Side-chain replacements in a nanobody against a Haladaptatus DUF7344 protein

The target is a DUF7344 domain-containing protein from Haladaptatus.

Target sequence: MQSSNDLNHRGTSDNRNRIISVEDVFEVLTAPERRAVLYVLCRRQKPMAVEELSEDVASVQIGNARDTPERLITSLRHVHLPKLEQFSLVQYDCDSNSVEINRLPLRLKRYLRFTAEDELGVCSEDATA

Starting nanobody sequence: QVQLQESGGGLVQAGGSLRLSCVASGRTYGLEVLVWFRQAPGKERKFVAAIIGGETLYAESVKGRFTISRDNAKNTVHLQMNSLKPEDTAVYYCHSWGLGPFVNYWGKGTQVTVSS

Predicted structure:
Amino acid sequence: MQSSNDLNHRGTSDNRNRIISVEDVFEVLTAPERRAVLYVLCRRQKPMAVEELSEDVASVQIGNARDTPERLITSLRHVHLPKLEQFSLVQYDCDSNSVEINRLPLRLKRYLRFTAEDELGVCSEDATA
Amino acid sequence: QVQLQESGGGLVQAGGSLRLSCVASGRTYGLEVLVWFRQAPGKERKFVAAIIGGETLYAESVKGRFTISRDNAKNTVHLQMNSLKPEDTAVYYCHSWGLGPFVNYWGKGTQVTVSS
């Protein structure tokens, strides 16, 4: 019954460092740009070029976009995508200019549903995913 | 349109208490996410506490000292701040999401200054 890997319990606990905390969830969700990125990537479910992502993000932010397309792309590259990758929410390859959504933690998906219902006015994509 | 107005800030000695209030006005039904953030001089806004879906959540640095609550009848959110430290000195902002595409509602903020 004894496992040869009893000492790996701490190793397994250390791997939970990749599990996003409630505090980190709110840090992620504070930026409208990061919320929009997650909505776009969850709908596409495939890798996107950052320029294409930026255009889609601007589109879903109708009426609330604050930046020019160039400033938005710059902030995605230097602030938002690195932040999302830090929490393992996306795979972002700045050399290939590509970004893809990861499987999101359940807590983040739950809160993202609340924000999407308020911001997009629909729940149907959530039901079909 | 939602407007958020914070109040209750001020100067207090370390170890003291303050109670912040955030009154929401305008179209307020459907406000499901209510958050307090704070911003120290020269730093980014940081999460303090939230109510989402009836659940209360706290930043680790304030857990046990701060309590967030909501009075739906008055469309008011409170932040009770006890055992205040100089590190809690910041402008405190009330924040909410929703009720339209990507609209963030922010108050003007209320200054909290904790002296030693």

All structures and effects on binding are a prediction model's presumably reasonable estimates, not measurements.

Round 1 applies V33I+I52V to the starting binder (numbered sequentially, not by an antibody scheme). V33 in CDR1 grazes target F26, while I52 in CDR2 rests against target F26, Y111 and F114. Predicted binding is improved, and the variant becomes the current lead. I33 meets target F26, F114 and T115 and forms a backbone hydrogen bond to D118, while V52 gives up F26. Moving bulk between the loops may fit this aromatic patch better.

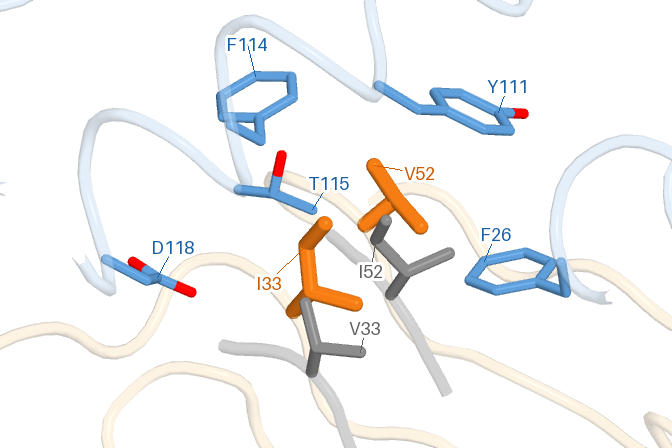
V33I+I52V beside target F26, Y111, F114, T115 and D118, with old side chains gray, new ones orange and target residues blue. Throughout, dashed lines are the polar contacts of just the one model drawn; some don't hold up in repeat predictions, and the text doesn't count them.

Round 2 tests L31N+G53L. L31 in CDR1 brushes target D118, and G53 in CDR2 brushes target F114. Predicted binding is greatly reduced. The variant cannot be placed reliably on the target, so no contacts explain the loss.

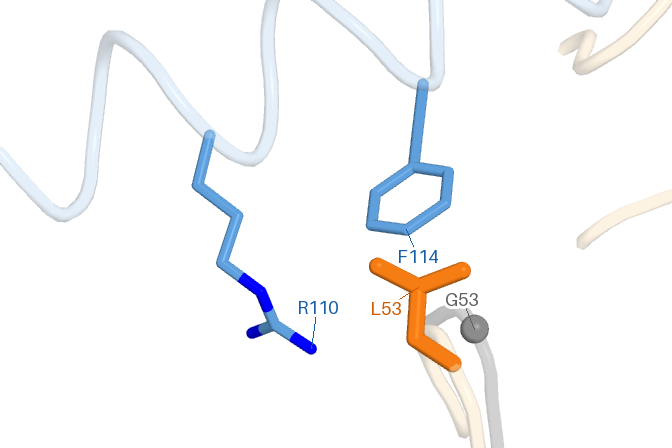
G53L near target R110 and F114, with the variant overlaid on the earlier pose.

Round 3 introduces E32D+G98D. Binder E32 contacts target F114 and D118, with a backbone hydrogen bond to the latter, and lies near the like-charged E117. G98 in CDR3 just reaches target D118. The pair sharply reduces predicted binding. No dependable pose emerges, but added negative charge plausibly repels this acidic stretch.

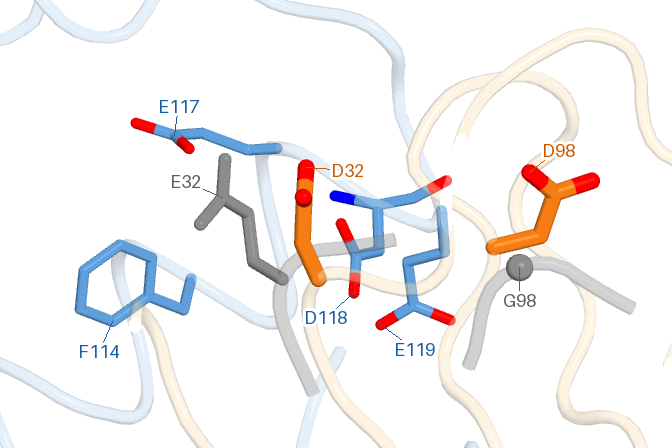
E32D+G98D superimposed on the earlier pose, with target F114, E117, D118 and E119.

In round 4, L31G+A59N alters the leucine bordering target D118 and a CDR2 alanine lying against target E23. Predicted binding is greatly improved, and both replacements enter the current lead. G31 has no stable contact and N59 only skims target E23, but the binder shifts. Its I33 gains target Y111 and its W97 gains F114, while several CDR2 contacts disappear. The benefit seems indirect, perhaps because glycine lets CDR1 adopt a better conformation.

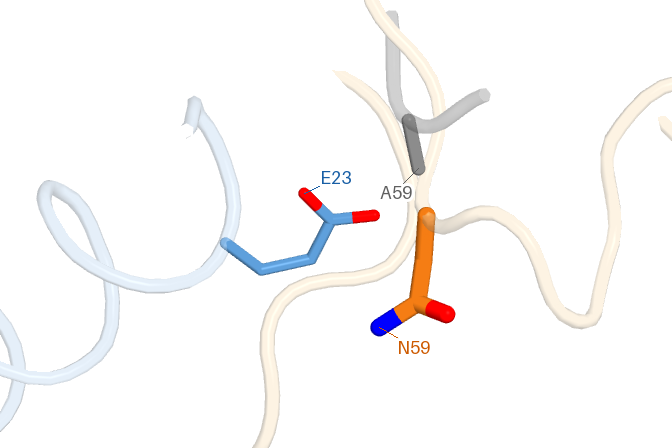
A59N next to target E23.

Round 5 examines E32K+W97V. Binder E32 now leans on target F114, and W97 in CDR3 covers target F26, F114 and T115. This improves predicted binding, and both are carried forward. In a shifted pose, K32 keeps target F114, forms salt bridges with E117 and D118, and makes a backbone hydrogen bond to D118. V97 settles against target L29 and T30. Charge complementarity is a likely contributor, though its effect cannot be separated from the valine's.

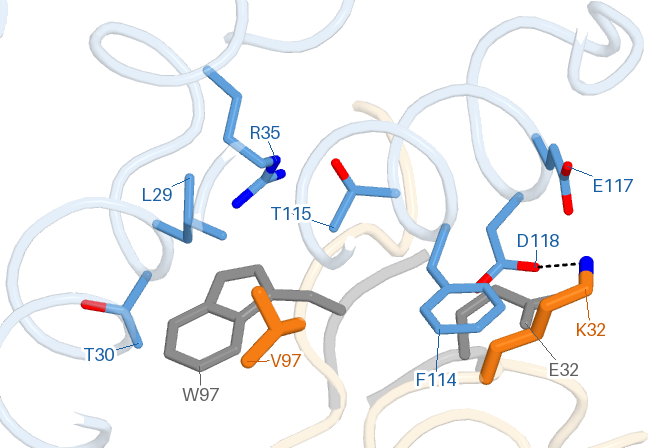
E32K+W97V with target L29, T30, F114, E117 and D118, the old binder overlaid on the new pose.

Round 6 makes H95M+P101F in CDR3, where H95 sits against target T30 and P101 skirts target Q61, I62 and N64. Predicted binding is strongly reduced. F101 engages target N64, but M95 hardly reaches T30, and binder V97 loses target L29. The added loop contact apparently cannot offset looser packing around T30 or the loss of proline's rigidity.

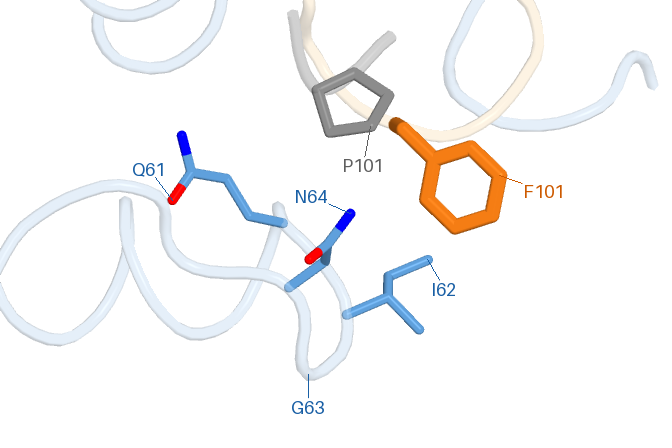
P101F beside target Q61, I62, G63 and N64.

Round 7 tries L99G+G100R. Both CDR3 residues lightly contact target R35 and E119, and G100 also grazes P32. Predicted binding is essentially unchanged, so the current lead stays. R100 lies against target E119 without a salt bridge, and G99 remains marginal, suggesting that these side chains contribute little.

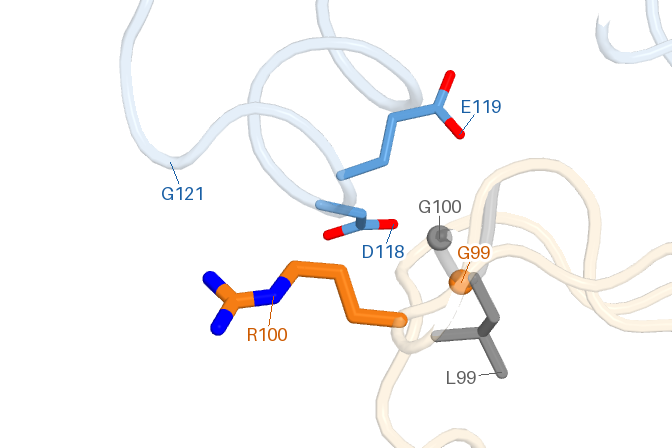
L99G+G100R near target D118, E119 and G121, with the old binder placed on the new pose.

Round 8 combines I33N+V97W. Binder I33 nestles among target F26, Y111 and F114, and V97 meets target L29 and T30. A large reduction in predicted binding follows. The pose moves, and W97 reaches target F26, L29, R35 and T115. N33 trades its aromatic neighbors for a hydrogen bond to target D118, while binder K32 loses its salt bridge to E117. A polar amide is probably a poor substitute for isoleucine on this hydrophobic surface.

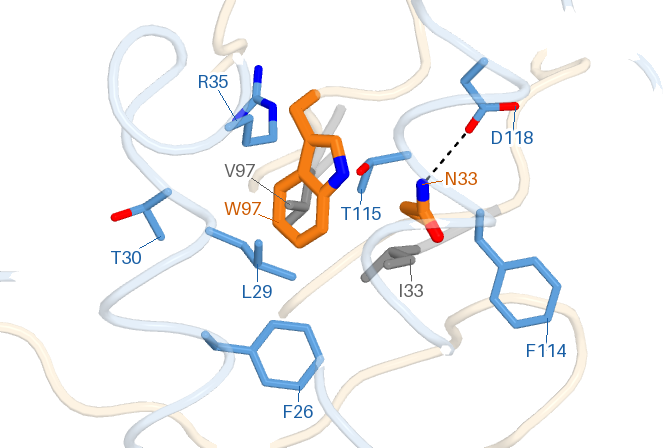
I33N+V97W among target F26, L29, T30, R35, F114, T115 and D118.

Round 9 tests G98S+P101Q. Binder G98 has faint contact with target R35, T115, D118 and E119, as P101 does with the target's Q61 loop. Predicted binding is much reduced. S98 contacts target T115 and E119 and hydrogen-bonds to D118, and Q101 bonds to the E119 backbone, but framework F37 loses target T30. The new bonds may not repay the cost of shedding water or reshaping CDR3.

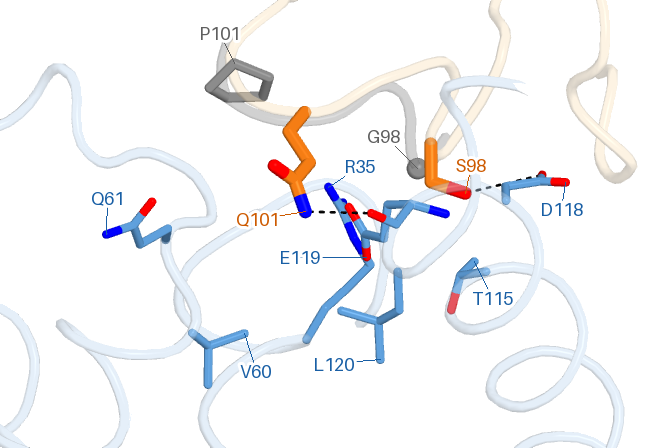
G98S+P101Q with target R35, Q61, T115, D118 and E119.

In round 10, G30V+I33M changes a CDR1 glycine at the edge of target D118 and the isoleucine facing target F26, Y111 and F114. Predicted binding is heavily reduced. The binder repositions, with M33 touching target F26, L29, Y111 and T115 but not F114. Flexible methionine may hold the patch less firmly than branched isoleucine, although V30 could also contribute.

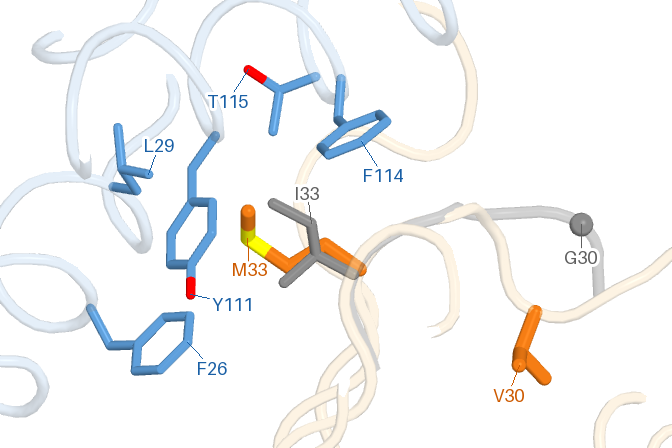
G30V+I33M with target F26, L29, Y111, F114 and T115.

Round 11 applies G98R+P101T to the CDR3 glycine and proline that graze the target around D118 and Q61, respectively. The result is greatly reduced predicted binding. R98 presses against target D118, and T101 has no lasting contact. As the pose shifts, binder K32 loses its D118 salt bridge and I33 leaves target F26 and Y111. Arginine's bulk may outweigh its suitable charge.

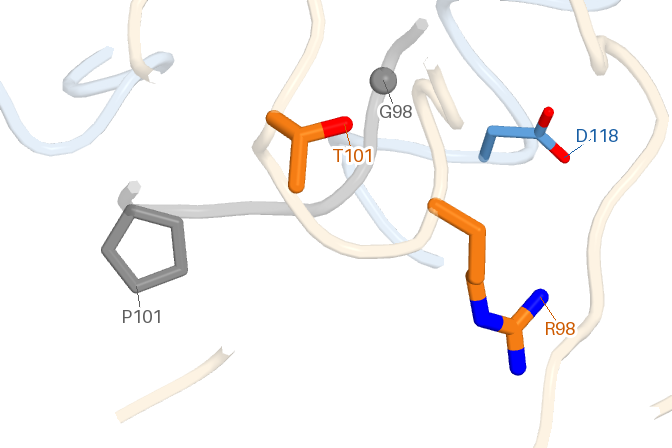
G98R+P101T with target D118, the old binder superimposed on the new pose.

Round 12 restores two starting residues through G31L+N59A. Binder G31 and N59 only brush target D118 and E23, respectively. Predicted binding is sharply reduced. L31 and A59 make the same faint contacts, which leaves the loss unexplained, but the result agrees with round 4 and would fit a conformational effect.

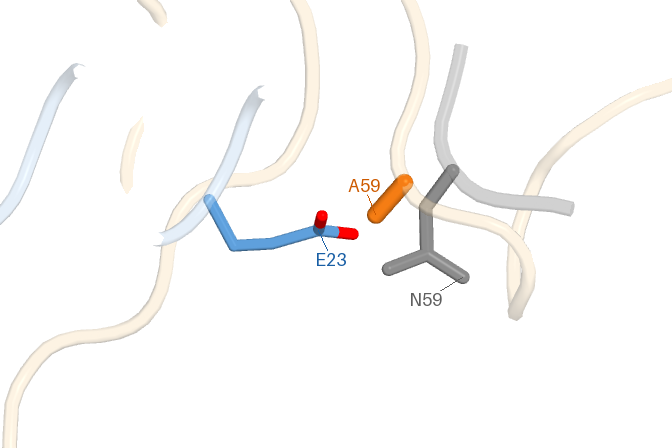
N59A next to target E23.

Round 13 introduces I33L+E55R. Binder I33 occupies the target's aromatic patch, whereas E55 in CDR2 has no consistent partner. Predicted binding is reduced by a wide margin. No reliable pose is found. Leucine's different branching may fit poorly, or R55 may be repelled by target R110.

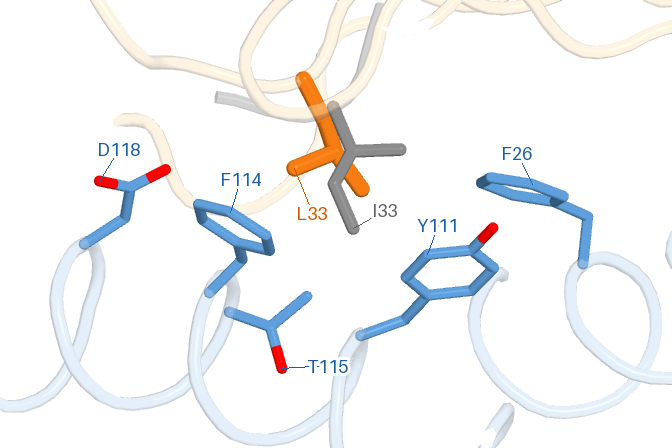
I33L among target F26, Y111, F114, T115 and D118.

Round 14 examines G30D+L57V. Binder G30 skims target D118, and L57 in CDR2 rests on target V22. The pair leaves predicted binding about the same and is not kept. D30 and V57 preserve those contacts, suggesting that position 30 is peripheral and that a smaller hydrophobic residue suffices at 57.

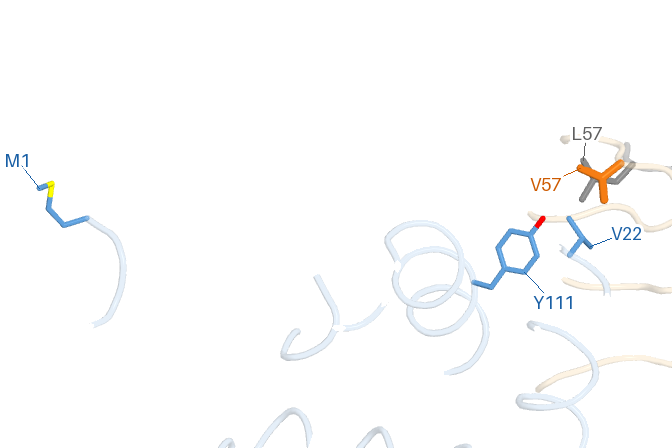
L57V near target M1, V22 and Y111.

Round 15 tries G31Y+A50L. Binder G31 borders target D118, and A50 in CDR2 sits directly against target F26. Predicted binding is strongly reduced. Without a trustworthy pose the cause is uncertain, but leucine could crowd F26, and tyrosine could restrict CDR1.

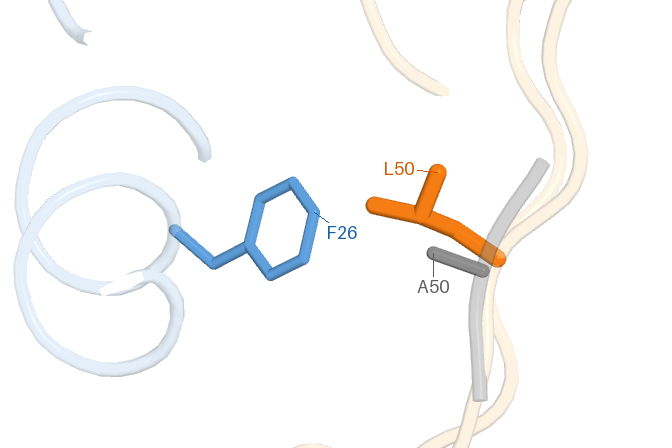
A50L beside target F26, with the variant overlaid on the earlier pose.

Round 16 makes G31L+G53D, replacing glycines that lightly touch target D118 and F114, respectively. Predicted binding is reduced. L31 stays marginal and D53 lies against target F114, while binder K32 loses its salt bridge to D118. Either a stiffer CDR1 or a carboxylate beside an aromatic ring could be responsible.

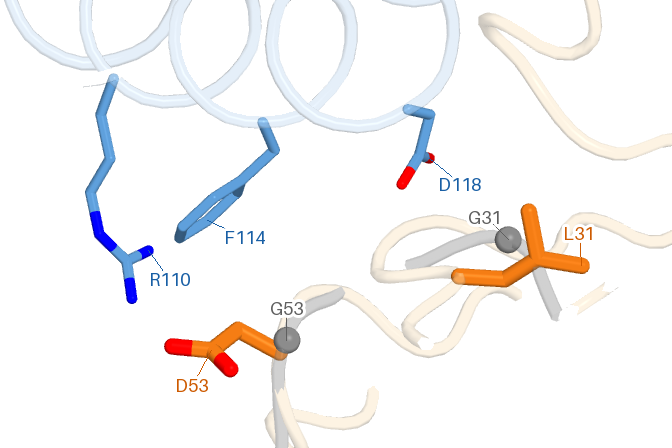
G31L+G53D with target R110, F114 and D118.

The best design overall comes from round 5 and carries L31G+E32K+V33I+I52V+A59N+W97V. Its predicted binding is greatly improved over the start, and its interface is modelled with confidence.

Final sequence: QVQLQESGGGLVQAGGSLRLSCVASGRTYGGKILVWFRQAPGKERKFVAAIVGGETLYNESVKGRFTISRDNAKNTVHLQMNSLKPEDTAVYYCHSVGLGPFVNYWGKGTQVTVSS

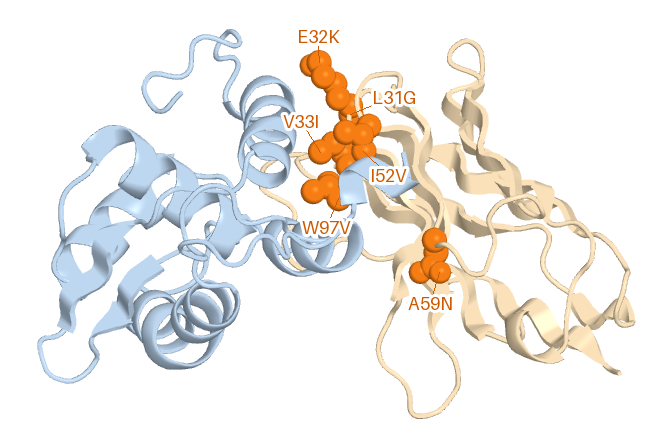
The whole final complex, with the target pale blue, the binder pale orange and side chains that differ from the start as orange spheres.

The predictions favor a compact hydrophobic face with a positive charge at its edge, although the paired replacements make each residue's role an inference. Binder I33, V35, F37, F47 and A50 surround target F26, and binder I33 and V52 cover target Y111 and F114. Binder F47 and L57 meet target V22, while binder F37, H95 and V97 gather at target T30. Binder K32 supplies the charge for target E117 and D118.

The preferred side chains are lysine at binder position 32, isoleucine at 33, valine at 52 and 97, and a small residue at 50. The predictions also favor G31 together with N59, and keeping G53, H95, G98 and P101, whereas positions 57, 99 and 100 tolerate the changes tried. They argue against new acidic residues directly facing the target's acidic stretch, polar or differently shaped residues at 33, and trading the binder's G31, G98 or P101 for extra contacts.